An exposed β-strand flanked by helices poses a double chemical problem: a binder must satisfy the strand's backbone hydrogen bonds while fitting the greasy and polar side chains on either side. Here that site belongs to a glycosyltransferase sequence from Photobacterium leiognathi, and its partner is a 69-residue minibinder.

Target: MRKIELSVLISLYKGEKGLFLSDALSSIEVQTVQPDEVIIVHDGPLTEELYDTLNAWRCRLPIKDVILEKNVGLGFALNEGLKNANMT

Starting binder: DEPLKVMAILVNGILFDIEIYSDGTVRLEEYDGGNLVFDGEETLDELAEYANEEMEIVLKMVKQIIKNQ

Folding the sequences together gives this model.
């Protein structure tokens, strides 16, 4: 019987609100099944609010950043994050 | 037509693409080996009726996200 492997992928762009991000991350933290990685895709440069929020959570969740130099859109950004989901 | 949140969850290699709407409905697409094996846009209670072990893990997380709003 193999263990559950869990990855959560969230794509962010500069228009995203810090409160949404913190609500999503806190929802992940309280789960009985904890993720092996939380992949945060930066779909272009983010706001200071979003960086501050991410930094506050780095010690609480296994966050892995996937940084895109420019905004490419949600679908493409999630696909780029998926390429990193099985990397150790 | 008012998606609030979009995310993806990977459970034991099974990919779930999730859209959460303001009226409490959730669009969930399940991919196994790149093949679409489930596509539904329903409430969490309705999706739970179809849930296998992997989807149940996903639905518990989505339920908490909705509760935190």
């Amino acid at each position: 019987m193999r263990k559950i492997e869990l990855s959560v992928l969230i794509s962010l762009y500069k228009g995203e609100k810090g409160l949404f991000l913190s609500d999503a991350l806190s929802s992940i933290e309280v789960q009985t099944v904890q993720p092996d990685e939380v992949i945060i895709v930066h779909d272009g440069p983010l706001t200071e609010e979003l960086y501050d929020t991410l930094n506050a959570w780095r010690c609480r969740l296994p966050i892995k950043d996937v940084i895109l130099e420019k905004n490419v859109g949600l679908g493409f950004a999630l696909n780029e994050g998926l390429k990193n989901a099985n990397m150790t | 037509d008012e998606p609030l949140k979009v995310m993806a969850i990977l459970v034991n290699g099974i990919l779930f693409d999730i859209e959460i709407y303001s009226d409490g409905t959730v669009r969930l697409e399940e991919y196994d080996g790149g093949n679409l094996v489930f596509d539904g846009e329903e409430t969490l209670d309705e999706l739970a009726e179809y849930a296998n072990e992997e989807m149940e893990i996903v639905l518990k997380m989505v339920k908490q996200i909705i509760k935190n709003q």

Every structure and verdict here comes from prediction, with nothing measured. Each variant is built on the template, the best design so far, and only an improvement replaces it.

## A8E+L15Y

Binder Ala8, on the first strand, pairs with target Leu9, while binder Leu15, on the second, rests against target Leu82. Does A8E+L15Y improve binding?

Result: No, predicted binding declines. Both positions keep their partners, and Glu8 also reaches target Leu78. A charge among leucines may be costly, though the tyrosine could share the blame.

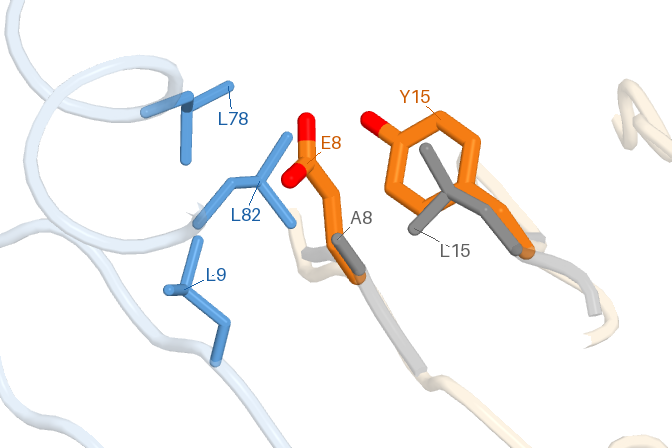
A8E+L15Y beside target Leu9, Leu78 and Leu82, with old side chains gray, new ones orange and target residues blue. Dashes in these pictures mark polar contacts in a single prediction; the text follows the consensus of the predictions, so the two can differ.

## K5R+I9V

On the binder's first strand, Lys5 leans on target Phe20 and Ile9 grazes target Leu6 and Ser7. Any benefit from K5R+I9V?

Result: Yes, a predicted benefit, and this becomes the template. Arg5 forms a salt bridge with target Glu16 and a hydrogen bond to the Phe20 backbone. Val9 changes little, so arginine's branched, hydrogen-donating tip is the likelier cause.

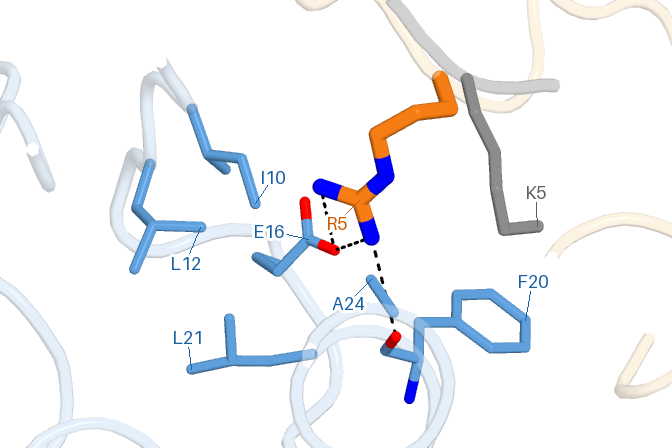
K5R near target Glu16, Phe20 and Ala24.

## V9M+L10K+D17E

Binder Val9 skims the target strand, Leu10 pairs with target Ser7, and binder Asp17 has no lasting partner. Does V9M+L10K+D17E push affinity up or down?

Result: Up, by prediction, and all three edits stay. Met9 settles against target Leu6 and Val8, Lys10 meets target Met87, and Glu17 brushes target Asn79 and Leu82. Longer side chains may cover the site better, outweighing some contacts lost by the binder's second helix.

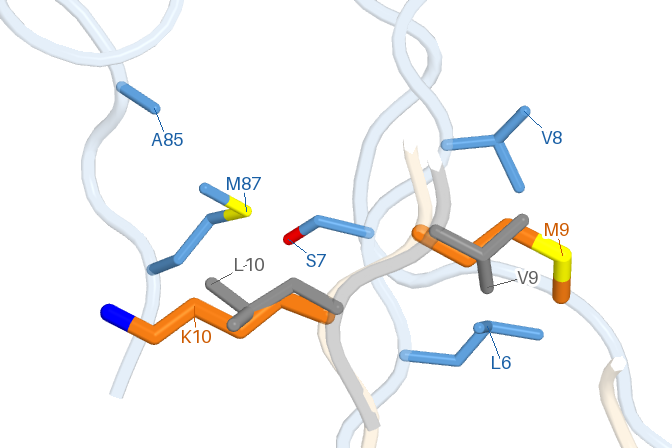
V9M+L10K near target Leu6, Val8 and Met87.

## I57E+M61F

On the binder's second helix, Ile57 touches target Ile4, and Met61 touches target Ile28 and Gln31. Is I57E+M61F a poorer binder than the template?

Result: Yes, it is predicted to be poorer. Phe61 adds target Leu6, but binder Arg5 loses its salt bridge. Either the rigid ring or a charge against Ile4 could be responsible.

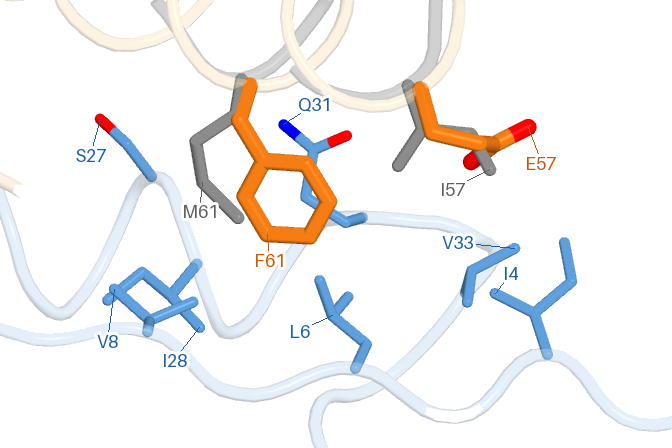
I57E+M61F among target Ile4, Leu6, Ile28 and Gln31.

## M61I+I65M

Binder Met61 lies against target Ile28 and Gln31, while Ile65 only grazes target Ser27. Is M61I+I65M a gain or a loss?

Result: A predicted gain, giving a new template. Ile61 keeps only Gln31, but Met65 spreads across target Ala24, Ser27 and Ile28, with a backbone hydrogen bond to Ser27. Flexible methionine plausibly follows this helix surface better.

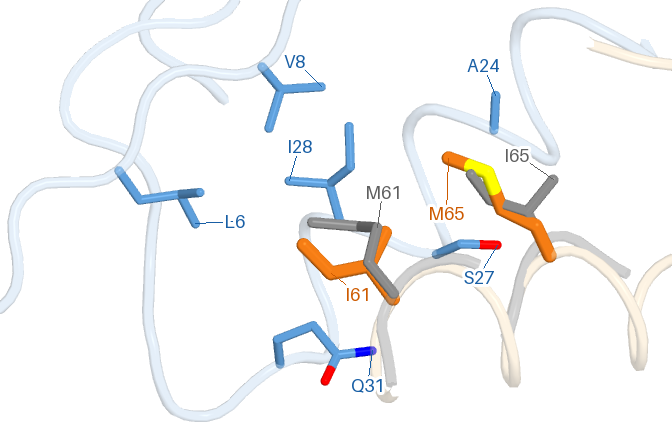
M61I+I65M facing target Ala24, Ser27, Ile28 and Gln31.

## R5I+A8L

Binder Arg5 now touches target Phe20 and Ala24 and hydrogen-bonds to the Phe20 backbone. Binder Ala8 sits against target Leu9. Is R5I+A8L an upgrade?

Result: No, a large predicted downgrade. Leu8 gains target Leu78 and Leu82, but Ile5 loses the hydrogen bond and hardly reaches the target. Extra greasy contact apparently fails to replace the arginine, and may itself crowd the site.

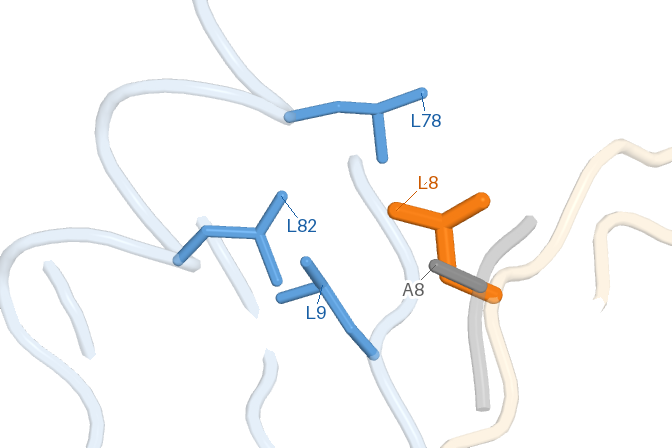
A8L beside target Leu9, Leu78 and Leu82.

## V6Y+M9I

Binder Val6 touches target Leu74, and Met9 touches target Val8. Does V6Y+M9I improve on the template?

Result: No, predicted binding is on a par, so the template stands. Tyr6 extends to target Gly75 and Leu78 and Ile9 keeps Val8, while binder Met7 slips off target Ile10. These changes may cancel.

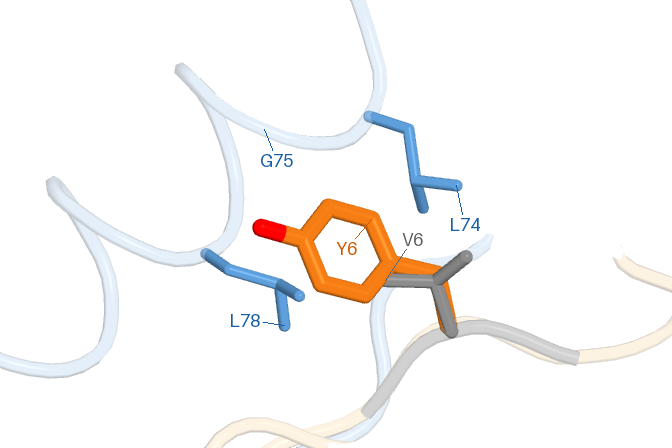
V6Y near target Leu74, Gly75 and Leu78.

## R5D+K10F

Binder Arg5 engages target Phe20 and Ala24, while Lys10 pairs with target Ser7 and touches Thr88. Any benefit from R5D+K10F?

Result: None, it is a predicted liability. Phe10 finds target Ala85 and Met87, but Asp5 gives up the hydrogen bond to Phe20. A short acid probably suits the neighborhood of target Glu16 poorly.

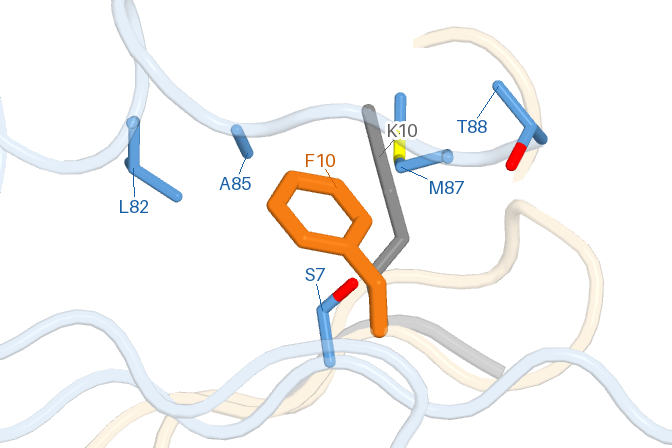
K10F near target Ser7, Ala85 and Met87.

## I61V+Q64M

Binder Ile61 meets target Gln31, and Gln64 lies across target Ser27 and Val30. Which way does I61V+Q64M move affinity?

Result: Down, by prediction. Val61 retains Gln31, Met64 loses Val30, and binder Arg5 trades its hydrogen bond for the salt bridge. Thinner coverage of the target helix may explain the decline.

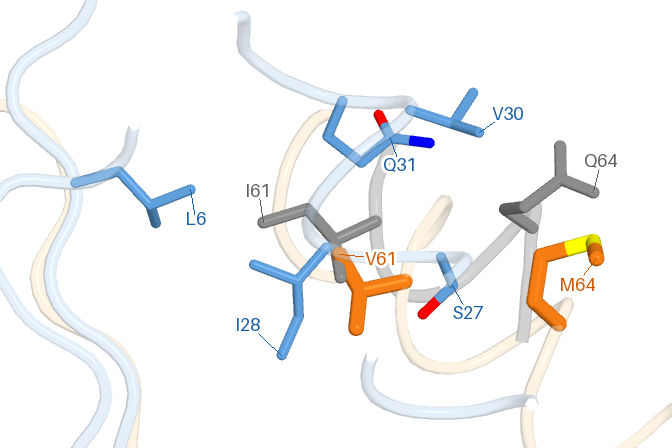
I61V+Q64M facing target Ser27, Val30 and Gln31.

## V6L+I61M

Binder Val6 and Ile61 touch target Leu74 and Gln31, respectively. Is V6L+I61M a poorer binder?

Result: Yes, it is modelled as poorer. Leu6 adds target Leu78 and Met61 adds target Ile28, which does not explain the drop. Shifts elsewhere might, including binder Met7 leaving target Ile10.

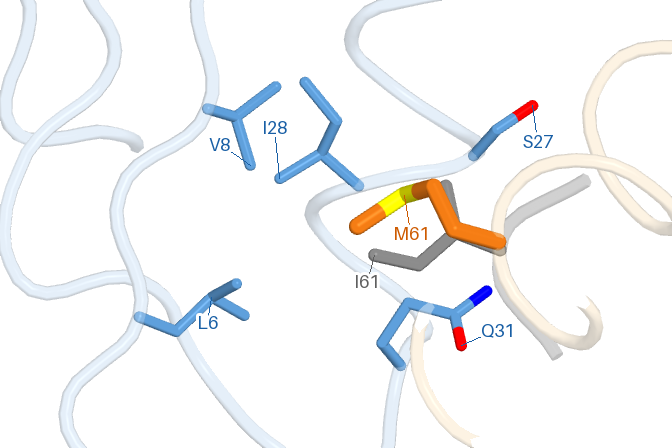
I61M near target Ile28 and Gln31.

## M7A+E17D+M65Y

In the binder, Met7 rests on target Ile10, Glu17 brushes target Leu82, and Met65 covers target Ala24, Ser27 and Ile28. Is M7A+E17D+M65Y a gain or a loss?

Result: A predicted loss. Ala7 and Asp17 lose those partners, while Tyr65 shifts to target Asp23 and Ala24. Uncovering the target isoleucines is a plausible cost.

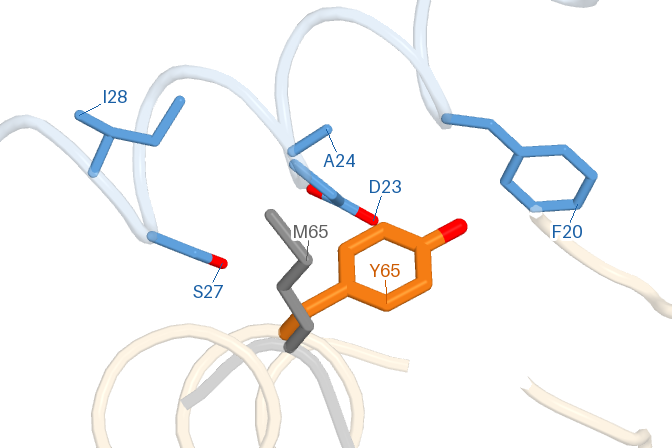
M65Y beside target Asp23, Ala24 and Ile28.

## R5I+I61F

Binder Arg5 hydrogen-bonds to target Phe20, and Ile61 touches target Gln31. Is R5I+I61F an upgrade?

Result: No, a predicted downgrade. Phe61 adds target Leu6, Val8 and Ile28, but binder Ile57 and Met65 shed contacts, perhaps displaced by the ring. Ile5 still touches Phe20, though its side chain cannot hydrogen-bond.

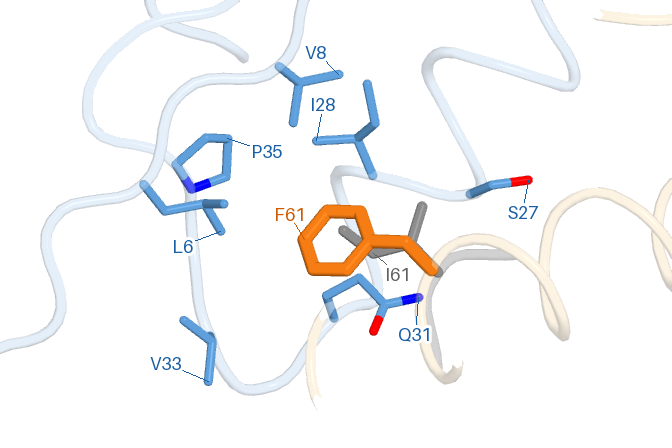
I61F among target Leu6, Val8, Ile28 and Gln31.

## M9I+G33K

Binder Met9 touches target Val8, while binder Gly33 sits in a loop with no lasting target contact. Does M9I+G33K improve binding?

Result: Yes, predicted binding improves, and both edits join the template. Ile9 keeps Val8, Lys33 finds no partner, and binder Arg5 switches to its salt bridge with target Glu16. The contacts offer no clear explanation. Isoleucine favors strands, but M9I brought no net gain alongside V6Y.

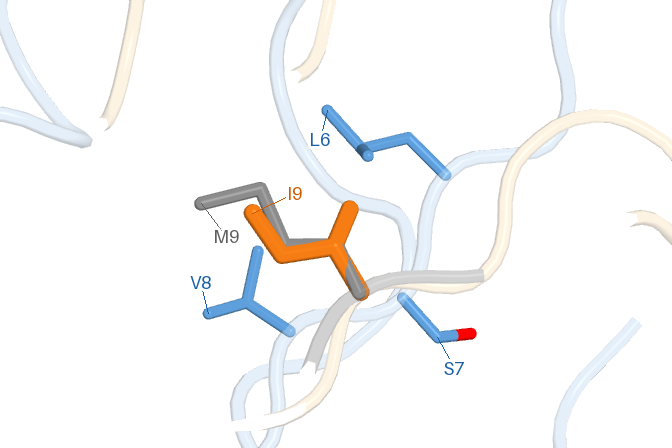
M9I beside target Leu6, Ser7 and Val8.

## R5A+A8Q+Q69E

In the binder, Arg5 bridges to target Glu16, Ala8 touches target Leu78, and Gln69 grazes target Phe20. Any benefit from R5A+A8Q+Q69E?

Result: None, it is a large predicted liability. The salt bridge disappears, polar Gln8 lies against target Leu9 and Leu82, and Glu69 approaches the like-charged target Asp23. Each could contribute.

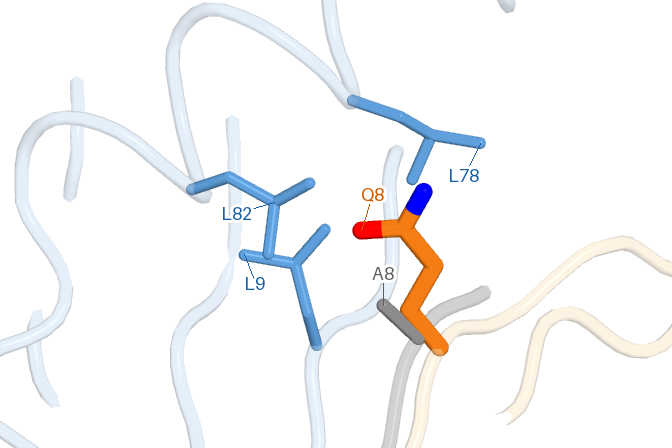
A8Q among target Leu9, Leu78 and Leu82.

## A8V+I9V+M65E

Binder Ala8 and Ile9 touch target Leu78 and Val8, respectively, and Met65 spans target Ala24, Ser27 and Ile28. Does A8V+I9V+M65E push affinity up or down?

Result: Down, as computed. The valines stay against the target strand, but Glu65 retains side-chain packing only with Ala24, and binder Leu15 leaves target Leu82. Lost hydrophobic contact is a likely cause.

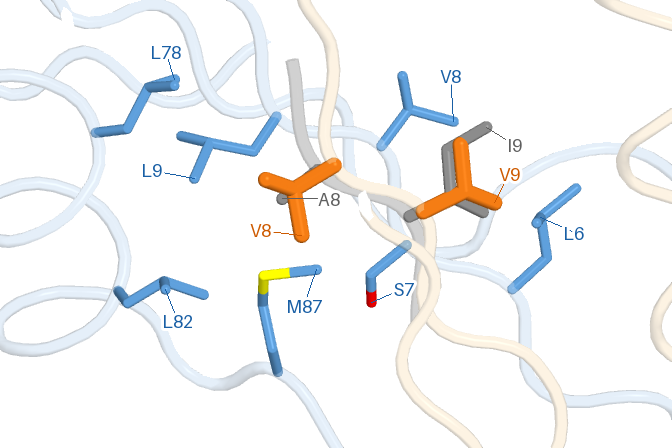
A8V+I9V near target Val8, Leu9 and Leu78.

## A8I+K10L+E17D

Binder Ala8 and Glu17 both touch target Leu78, while Lys10 meets target Met87. Is A8I+K10L+E17D a poorer binder?

Result: No, it is predicted to be equivalent, and the template stays. Ile8 leans on target Leu9, Leu10 meets target Ser7 and Leu82, and Asp17 disengages. Some nonpolar bulk at binder position 8 seems tolerable in this company.

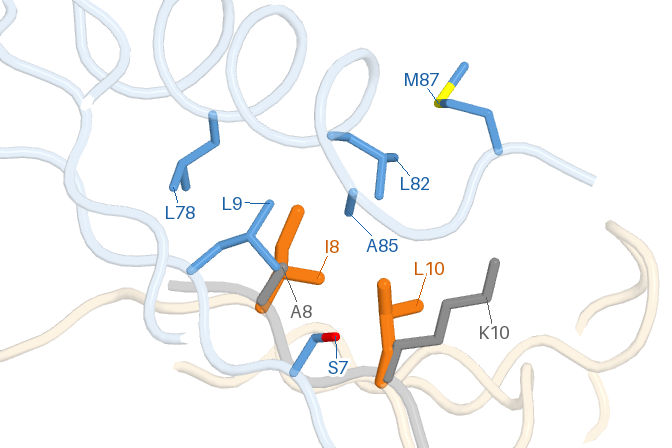
A8I+K10L near target Ser7, Leu9 and Leu82.

## R5K+L15A

Binder Arg5 engages target Glu16 and Phe20, and Leu15 rests against target Leu82. Is R5K+L15A a gain or a loss?

Result: A large predicted loss. Lys5 makes no salt bridge and only skims Phe20, while Ala15 falls short of the target. Positive charge alone seems insufficient, although the lost leucine contact may matter as much.

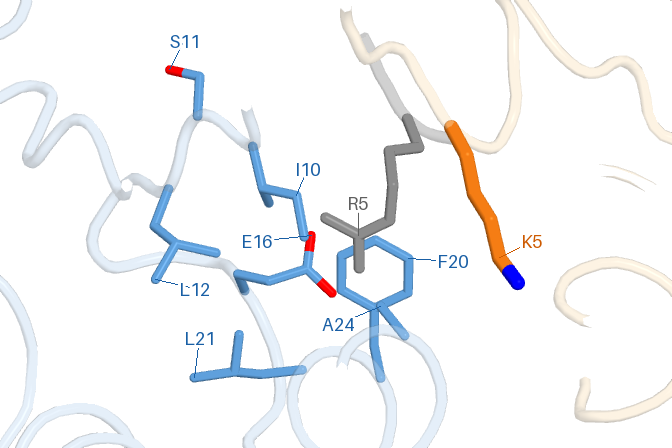
R5K near target Glu16 and Phe20.

## What the target wants

The best design is the M9I+G33K variant, which differs from the start by K5R+I9+L10K+D17E+G33K+M61I+I65M, where I9 simply marks position 9's return to its original isoleucine. It is predicted to bind far better than the starting binder, with a confidently modelled interface.

Final binder: DEPLRVMAIKVNGILFEIEIYSDGTVRLEEYDKGNLVFDGEETLDELAEYANEEMEIVLKIVKQMIKNQ

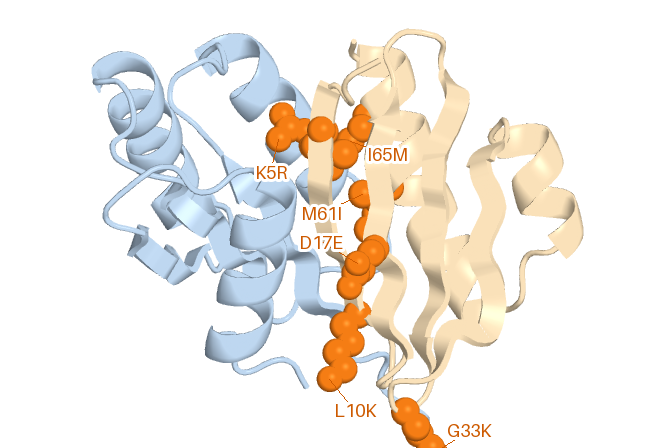
The final complex, with the target pale blue, the binder pale orange and side chains that differ from the start as orange spheres.

The predictions favor a binder that extends the target's sheet, with binder Val6, Ala8, Lys10 and Asn12 pairing backbone to backbone with target Ser11, Leu9, Ser7 and Glu5. Around that pairing they favor nonpolar side chains at binder positions 6, 7, 9 and 15, with alanine sufficient at 8. Against the target helix, they favor binder Ile61 and flexible Met65, supported by polar Gln64 and Asn68.

The most consistent preference is for arginine at binder position 5, within reach of target Glu16 and Phe20. Every variant that replaces it fares worse, although each carries other edits too. With the same caveat, the predictions discourage polar side chains at binder position 8, acids at 57 and 65, aromatic rings at 61 and 65, and trimming Met7 or Leu15 to alanine.